Mutating a minibinder against a Bacteroidota peptidase-like protein

The target was a dipeptidylaminopeptidase/acylaminoacyl-peptidase-like protein from Bacteroidota, or possibly one domain of it.

Target sequence: MQQSPLFCLFFLSFWAVASAQRPDYLKKDSIQSSLDGNTQVFYFDKSRASTPQPLVVELHSWSNSADSQKGMIAPQVHAKNWNFIFPNFRGVNNQPKACCSDFVLSDIDEAIDWALKNMQVDRKQIYIVGYSGGGYATLAAYMRSRHQIRAFSAWASISDLEAWYAESVERKNKYAAEIVKCIGANEVFDAQKAKARSPLFWDYPVHKRKNSLLQMYVGVHDGYTGSVPISQSINFYNKLLKDSKEKDTTRYVSAADAEILLKTRSFPAQKAPETLGNRAILYQKTSKNISLTVFEGSHDILYDQVLSRISAGHKK

Starting binder sequence: SLTKEQQLERLTRVYKAGAQQFKDKLKELAEAYGEKDAKNLLDELEEIQNDMEQVIEDMKEVLA

Predicted starting complex, target first:
């Protein structure tokens, strides 16, 4: 056999992939950061409607920038004729101005400012979506964005860089070293610097967020066959309930439930199990405006479920 | 303790989830926006492949 058919397919796919282009409807612009003057690019799609429309903000993942990742939800937003923005916020998380620093938070807020000034946005319908490192940024925006956001859709999110550092060391992946760089530590992990960059330990602005939805999603196998253990979202969900003084203990993820999810990667079947698209929902908790959904999956986002879930979540 | 059958059922679910993730990421690679995007996606594919390989090793351990 002179060559494998599988080997040839990989080469052809890679060539085609390297030449792909963004859709024509995505335009590019930039803003100068008010904090340090750095240029932050973004991609956007203005609604063609004559009336104000929703705005969807998509946040790039940990190893990416707005230039190195496509806005994965952009085609769905375009099909709805809504407004879309995909901002850079200091790019790859391997330097101190990244990792949900004040610069990152300012960049996200200033991209929304630009959208509000330059698009016809229904200010009551601003949505933020993020996956993985974009989920980490989504939780950070939930805690500290100065904008009123109708819903945050956070998928496979990080909330605690100290825990994630330890998890990444155990799995021997690249994120351990990248965390050290982006928290501004000099080659040696620093727990206090990691804690400062971790939404889990930030003050929850309960009153500002009472009319916002936070929808957190995790695949049950993440942390075994994925880079982000589901405890990152479980712990953040429980923290928000504690900070909002939720008295109904059945609304929390109990230690017993968390142990079942983490140790068995399953949960005892419900009478009529619900689905998230074609994936089983294994476990779900909700307290007022905050939800956690554990589905049959790994380090995944279900892009086809995002817009329907943020729309259906109104008034519930 | 779990039977060998129960352990293998759990590992099969994990492997199927990894395989689906690999398939989805491969589709993203076909639609990547350039060399940097493609390189990051290849790194992710390699991570998924390494995780799936570990699941196979865990299955072998159950049967040993």
């Amino acid at each position: 056999m002179q060559q494998s058919p599988l080997f040839c397919l990989f080469f052809l796919s890679f060539w085609a992939v390297a030449s792909a282009q963004r859709p024509d409807y995505l335009k590019k612009d930039s803003i100068q950061s008010s904090l340090d003057g750095n240029t932050q690019v973004f991609y956007f799609d203005k609604s063609r409607a004559s009336t104000p429309q929703p705005l969807v903000v998509e946040l790039h993942s940990w190893s990416n920038s707005a230039d190195s990742q496509k806005g994965m939800i952009a085609p769905q937003v375009h099909a709805k004729n809504w407004n879309f923005i995909f901002p850079n916020f200091r790019g790859v998380n391997n330097q101190p101005k990244a990792c949900c620093s004040d610069f990152v938070l300012s960049d996200i807020d200033e991209a929304i400012d630009w959208a509000l000034k330059n698009m016809q946005v229904d200010r009551k319908q601003i949505y933020i979506v993020g996956y993985s490192g974009g989920g980490y940024a989504t939780l950070a925006a939930y805690m500290r964005s100065r904008h009123q956001i109708r819903a945050f859709s956070a998928w496979a999110s990080i909330s605690d860089l100290e825990a994630w550092y330890a998890e990444s060391v155990e799995r021997k992946n690249k994120y351990a070293a990248e965390i050290v760089k982006c928290i501004g530590a000099n080659e040696v992990f620093d727990a206090q610097k990691a804690k400062a960059r971790s939404p889990l330990f930030w003050d929850y602005p309960v009153h500002k967020r009472k009319n916002s939805l936070l929808q957190m999603y995790v695949g049950v196998h993440d942390g075994y066959t994925g880079s982000v253990p589901i405890s990152q979202s479980i712990n953040f969900y429980n923290k928000l309930l504690k900070d909002s003084k939720e008295k109904d203990t059945t609304r929390y993820v109990s230690a017993a439930d968390a142990e079942i999810l983490l140790k068995t990667r399953s949960f005892p079947a419900q009478k009529a199990p619900e689905t998230l698209g074609n994936r089983a929902i294994l476990y779900q908790k909700t307290s007022k405006n905050i939800s956690l959904t554990v589905f049959e999956g790994s380090h995944d986002i279900l892009y086809d479920q995002v817009l329907s879930r943020i729309s259906a979540g109104h008034k519930k | 303790s779990l039977t060998k059958e129960q352990q293998l059922e759990r590992l099969t679910r994990v492997y199927k989830a990894g395989a689906q993730q690999f398939k989805d990421k491969l589709k993203e690679l076909a639609e990547a926006y350039g060399e940097k995007d493609a390189k990051n996606l290849l790194d992710e594919l390699e991570e998924i492949q390494n995780d799936m390989e570990q699941v196979i090793e865990d299955m072998k351990e159950v049967l040993a």

All structures and binding outcomes here were computed predictions, and none was measured at the bench.

1. The first design put tyrosine in place of Arg13, in the binder's first helix. The arginine lay against target His221, hydrogen-bonded to the backbone of Arg265 and formed a salt bridge with Glu296. The mutant scored far below the starting sequence, which remained the working design. It could not be placed on the target with confidence, perhaps because a rigid ring did not fit where the flexible arginine had.

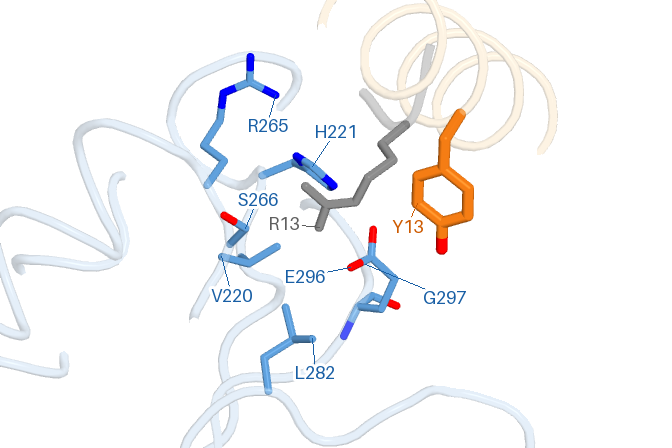
Tyrosine (orange) in place of Arg13 (gray), with target residues in blue, including His221, Arg265 and Glu296. Here and below, any dashes link polar atoms that lie close in one sampled model; the discussion ignores those that don't recur across predictions.

2. Next came valine in place of Lys25, a first-helix residue that grazed target Tyr131. The modelled interaction got weaker, and lysine stayed. Valine made no lasting contact, possibly for lack of reach. Elsewhere, binder Tyr33 met target Ala20, and binder Asp51 lost its hydrogen bond to the backbone of target Gly226.

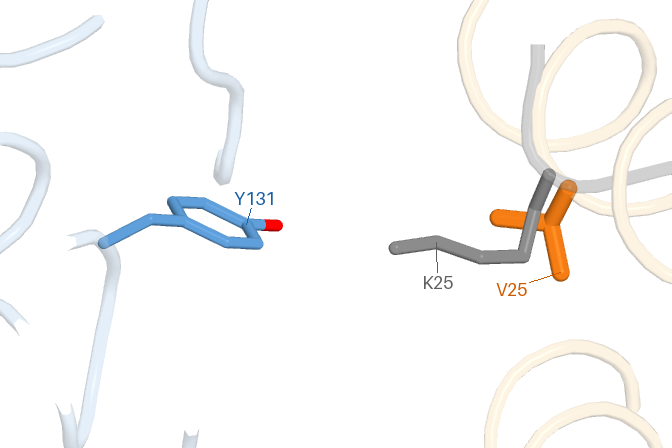
Valine in place of Lys25, with target Tyr131.

3. In the binder's second helix, methionine went in place of Glu35, which had no stable contact with the target. The mutation was predicted to be neutral and was not kept. Methionine found no partner either, suggesting that this position lay outside the interface.

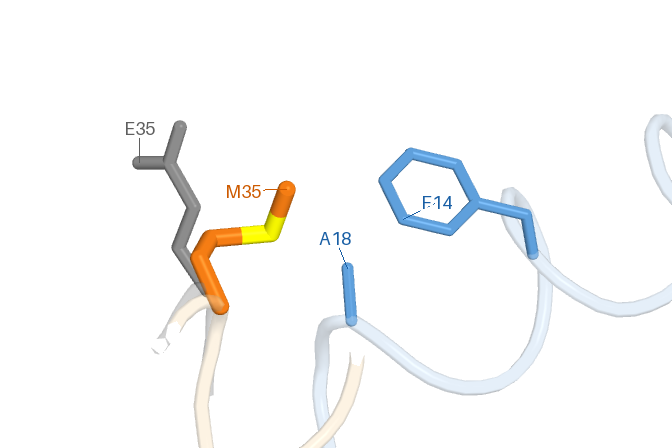
Methionine in place of Glu35, with target Phe14 and Ala18.

4. The loop between the helices received serine in place of Gly34, which had only brushed target Ala18 and Ala20. This design was superior by the score and became the working design. The serine rested against target Ser68 and hydrogen-bonded to its backbone. Binder Asp37 also reached target Gln69, while binder Glu31 and Asp51 lost hydrogen bonds to target Lys70 and Gly226, respectively. A small polar residue, less flexible than glycine, may have steadied the loop as it then stood.

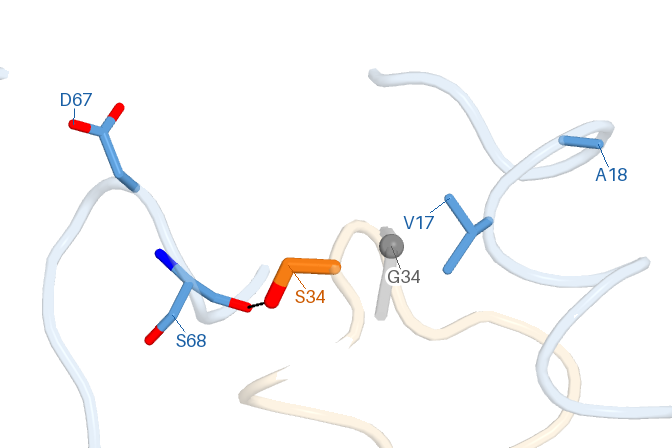
Serine in place of Gly34, with target Ala18, Asp67 and Ser68.

5. Two first-helix mutations came together: glycine in place of Arg13 and leucine in place of Ala17. The arginine had engaged target His221, Arg265 and Glu296, and the alanine had touched His221 and Gly297. The pair scored about level with the working design and was set aside. Glycine made no lasting contact, leucine kept only Gly297, and the binder shifted, losing its contact with target Thr264 while gaining others at Tyr224 and Gly226. The arginine's bonds thus seemed dispensable in this setting, which pointed to ring bulk as tyrosine's problem, although leucine or the shift could have compensated.

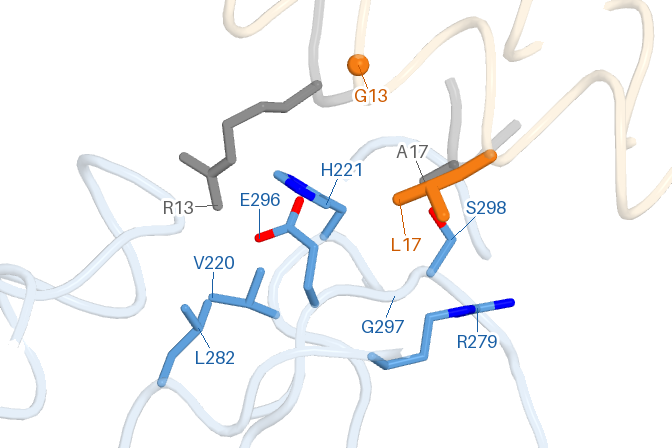
Glycine in place of Arg13 and leucine in place of Ala17, with target His221, Glu296 and Gly297.

6. Earlier in the same helix, tyrosine was tried in place of Arg10, which leaned on target Thr264. The change was predicted to be deleterious, so arginine remained. Tyrosine only skimmed target Thr264 and Ser266, and a long, flexible side chain probably followed this polar surface more easily than a ring could.

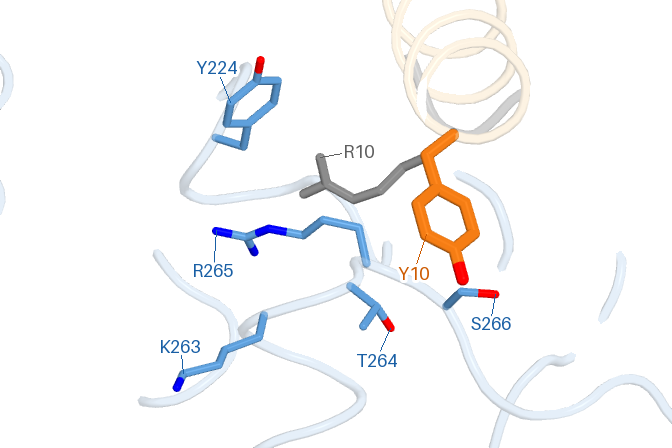
Tyrosine in place of Arg10, with target Thr264 and Ser266.

7. This design had tryptophan in place of Leu42, a second-helix residue without a consistent target partner. The modelled interaction was essentially unchanged, and the mutation was dropped. Tryptophan did reach target Leu9, but that hydrophobic contact near the target's amino terminus apparently added little.

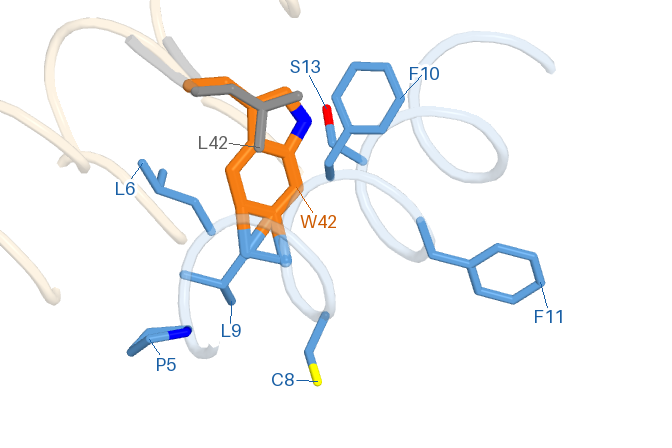
Tryptophan in place of Leu42, with target Leu6, Leu9 and Phe10.

8. Arginine went in place of Ala38, which sat early in the second helix and lightly touched target Ser13. The modelled interaction got stronger, and Arg38 joined Ser34 in the working design. The arginine made only a glancing contact with target Ala20, so the contacts did not explain the gain.

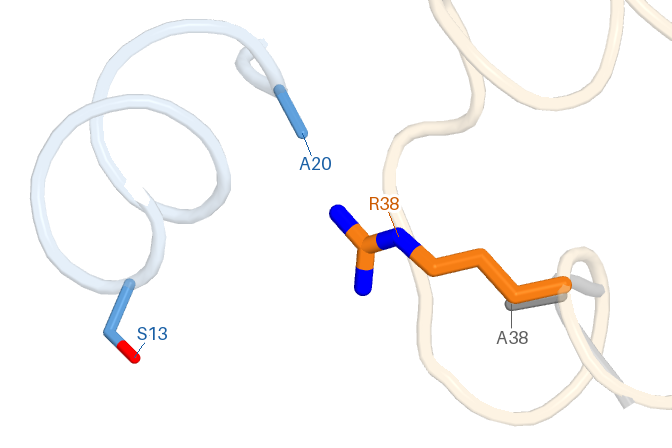
Arginine in place of Ala38, with target Ser13 and Ala20.

9. The first helix then took tyrosines in place of both Arg10, which lay against target Thr264, and Lys25, which by now hydrogen-bonded to target Tyr131. Inferior by the score, this design was discarded. Binder Tyr10 hardly reached Thr264, whereas Tyr25 preserved the bond to Tyr131, and binder Glu44 gained one to target Tyr175. Tyr10 was a plausible cause, having scored poorly alone, but the effect of Tyr25 was not isolated.

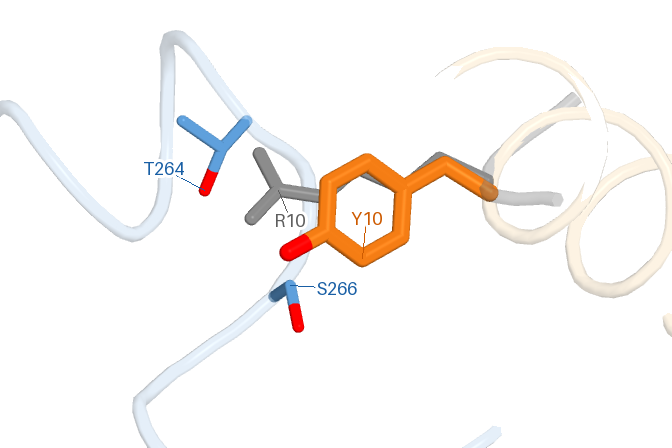
Tyrosine in place of Arg10, with target Thr264 and Ser266.

10. In the loop, phenylalanine was put in place of Tyr33, which nestled against target Gln21, Arg22, Pro23 and Lys70. The score hardly moved, and the working design stood. Phenylalanine gave up Pro23 and added target Ala20, Asp67 and Gln69. The tyrosine hydroxyl therefore seemed unnecessary, and touching more residues brought no evident advantage.

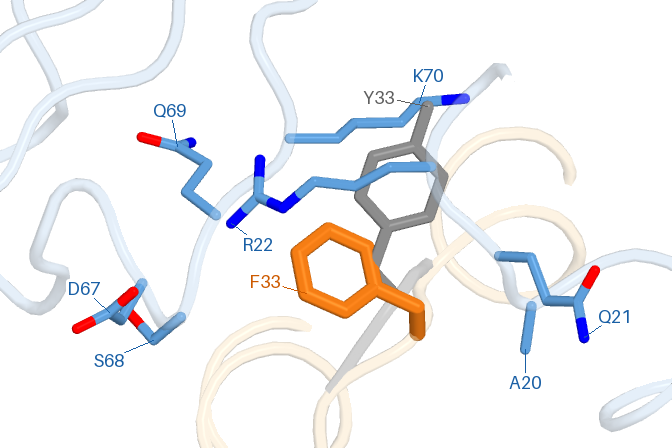
Phenylalanine in place of Tyr33, with target Ala20, Gln21, Arg22 and Lys70.

11. Serine in place of Val14, in the first helix, was combined with isoleucine in place of Tyr33, in the loop. The valine had touched target His221, Tyr224, Thr225 and Arg265, and the tyrosine target Gln21, Arg22, Pro23 and Lys70. The pair scored above the working design, and both were carried forward. Serine hydrogen-bonded to His221 and Arg265 while staying against Tyr224, and isoleucine fitted against target Ala20, Gln21, Arg22, Gln69 and Lys70. Binder Ala17 gained contact with target His221, and the binder's own Gln21 traded its hydrogen bond to the backbone of target His299 for bonds to Ser298 and the Thr225 backbone. A hydroxyl among polar neighbours, a more compact loop residue, or both could have been responsible.

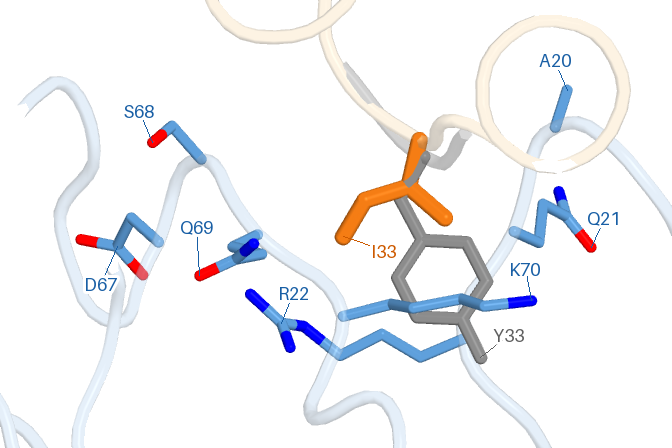
Isoleucine in place of Tyr33, with target Ala20, Gln21, Arg22, Gln69 and Lys70.

12. Arginine was tried in place of binder Gln21, the first-helix residue that bonded to target Thr225 and Ser298 and rested on His299. It was predicted to be neutral and was not adopted. Arginine stayed against His299 and hydrogen-bonded to its backbone, while binder Asn40 drew away from target Ser63 and binder Glu47 lost its bond to target Asn173. This site seemed to accept either long hydrogen-bond donor.

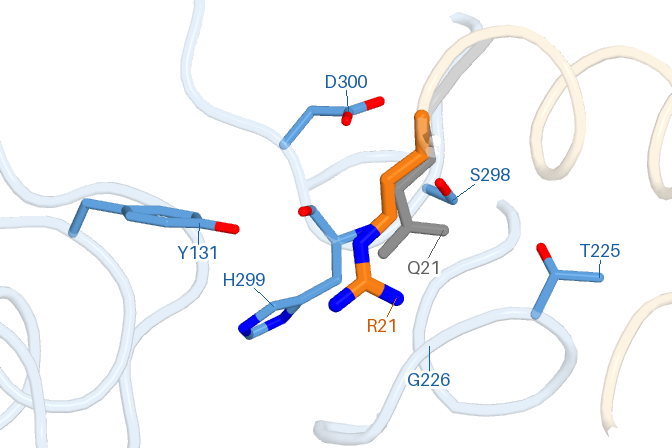
Arginine in place of binder Gln21, with target Thr225, Ser298 and His299.

13. Another first-helix design had tyrosine in place of Ser14, which hydrogen-bonded to target His221 and Arg265 and touched Tyr224. It scored below the working design, so serine was retained. The ring touched the same residues but made neither hydrogen bond. Binder Gln21 also switched its backbone partner from target Thr225 to His299, and binder Glu47 let go of target Asn173. The larger side chain probably could not bring its hydroxyl to where serine's had been.

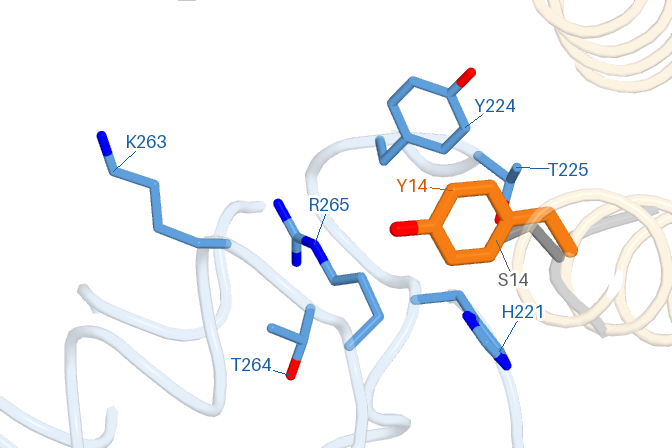
Tyrosine in place of Ser14, with target His221, Tyr224 and Arg265.

14. Near the start of the second helix, arginine went in place of Lys36, which lay against target Ser68. The result was neither superior nor inferior by the score, and lysine stayed. Arginine kept Ser68 and added target Val92, while binder Asn40 gained a hydrogen bond to target Lys174. The two long, positive side chains appeared interchangeable.

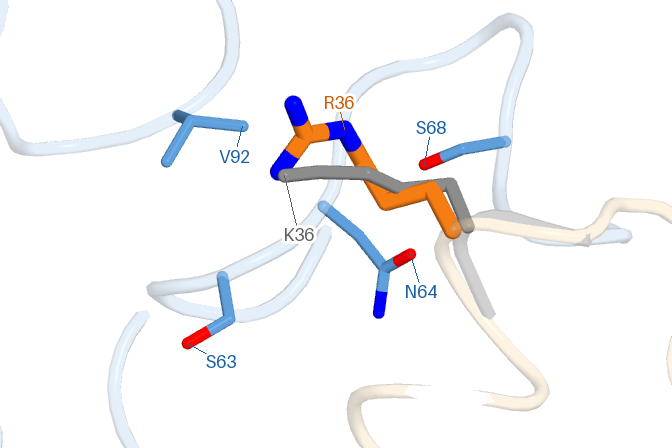
Arginine in place of Lys36, with target Ser68 and Val92.

15. Glycine was put back in the loop in place of Ser34, which touched target Ser68 and bonded to its backbone. The modelled interaction held about steady, and the working design kept serine. Glycine merely grazed target Ser19. Binder Lys25 lost its bond to target Tyr131, binder Ile33 lost touch with target Gln21, and binder Gln21 again swapped target Thr225 for His299. Serine's earlier advantage apparently depended on its surroundings, which had since changed at binder positions 14, 33 and 38.

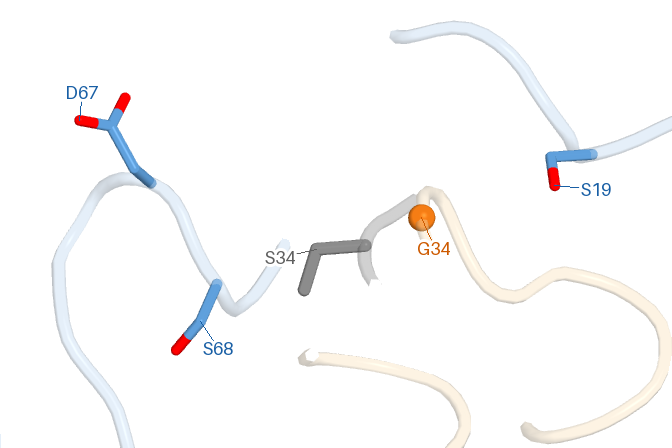
Glycine in place of Ser34, with target Ser19, Asp67 and Ser68.

16. The second helix received asparagine in place of Asp37, a hydrogen-bond partner of target Asn64. This design scored on a par with the working design and was not kept. Asparagine made only faint contact with target Asn64, Ser68 and Gln69, and binder Glu47 lost its bond to target Asn173. Neither the aspartate's charge nor its hydrogen bond seemed essential.

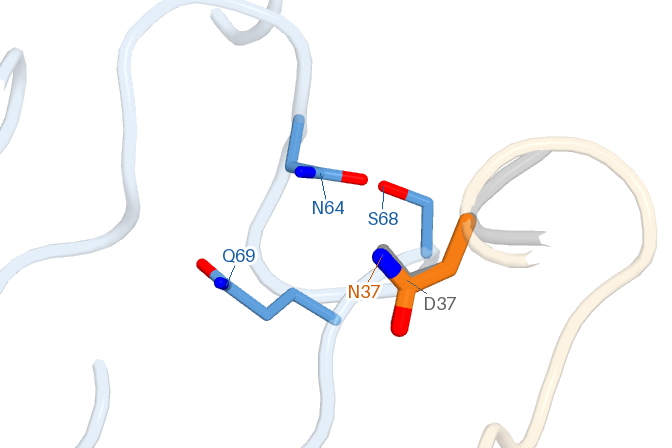
Asparagine in place of Asp37, with target Asn64, Ser68 and Gln69.

17. Asparagine in place of Glu31, in the first helix, came with tyrosine in place of Asp51, in the second. The glutamate had formed a salt bridge with target Lys70. The aspartate had formed one with target Arg171, touched Thr225 and bonded to the Gly226 backbone. Together the mutations were predicted to be neutral, and neither was adopted. Asparagine made a backbone hydrogen bond with Lys70. Tyrosine lay across target Arg171, Thr225, Gly226 and Ser227 and bonded to Asn173, while binder Glu47 moved from that residue to target Tyr175. The new contacts may have offset the lost salt bridges.

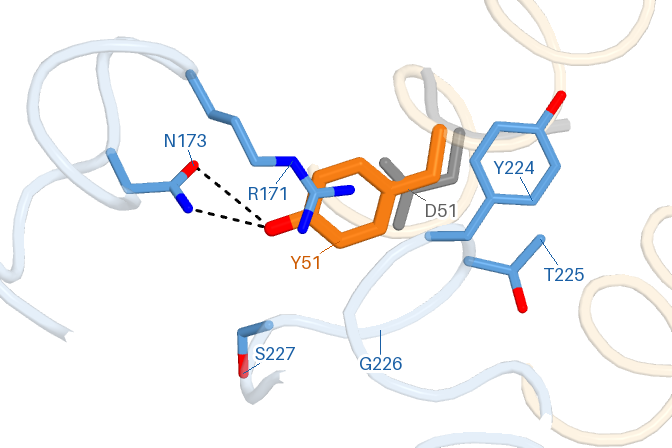
Tyrosine in place of Asp51, with target Arg171, Asn173, Thr225 and Gly226.

The best design overall was design 11, which scored far above the start and had a confidently predicted interface. It carried serine in place of Val14, isoleucine in place of Tyr33, serine in place of Gly34 and arginine in place of Ala38.

Final binder sequence: SLTKEQQLERLTRSYKAGAQQFKDKLKELAEAISEKDRKNLLDELEEIQNDMEQVIEDMKEVLA

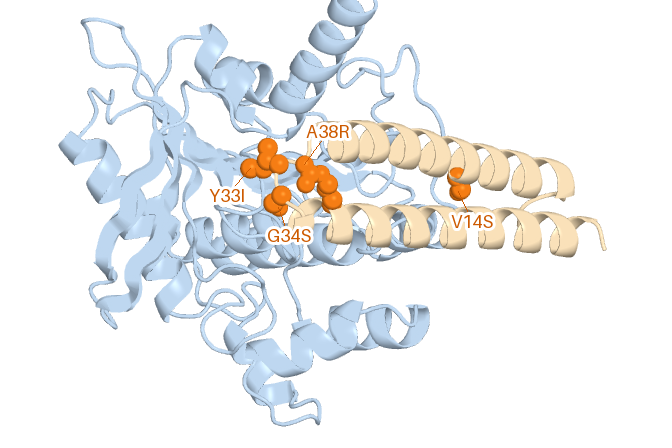
The final complex, with the target in pale blue, the binder in pale orange and the side chains that differ from the start as orange spheres.

Along the binder's first helix, the predictions favored long, flexible, positive side chains at three positions: Arg10 against target Thr264, Arg13 by target His221 and Glu296, and Lys25 reaching target Tyr131. They favored a small residue at binder position 14, beside target His221 and Arg265, and accepted glutamine or arginine at binder position 21, by target His299.

In the binder's loop, they favored a sizeable, mostly nonpolar residue at position 33, against target Arg22 and Lys70, with isoleucine scoring best in combination with Ser14. Binder Ser34, against target Ser68, was predicted to be beneficial at first but was later dispensable. In the second helix, Arg38 was favored for no visible reason. Binder Asp51, Val55 and Asp58 met the target stretch from Tyr224 to Gly226, though only Asp51 was varied, and tyrosine was tolerated there as part of a pair.

The predictions argued against tyrosine at binder positions 10, 14 and especially 13, and against valine at 25. Extra contacts alone, as at binder positions 36 and 42, did not make the modelled interaction stronger.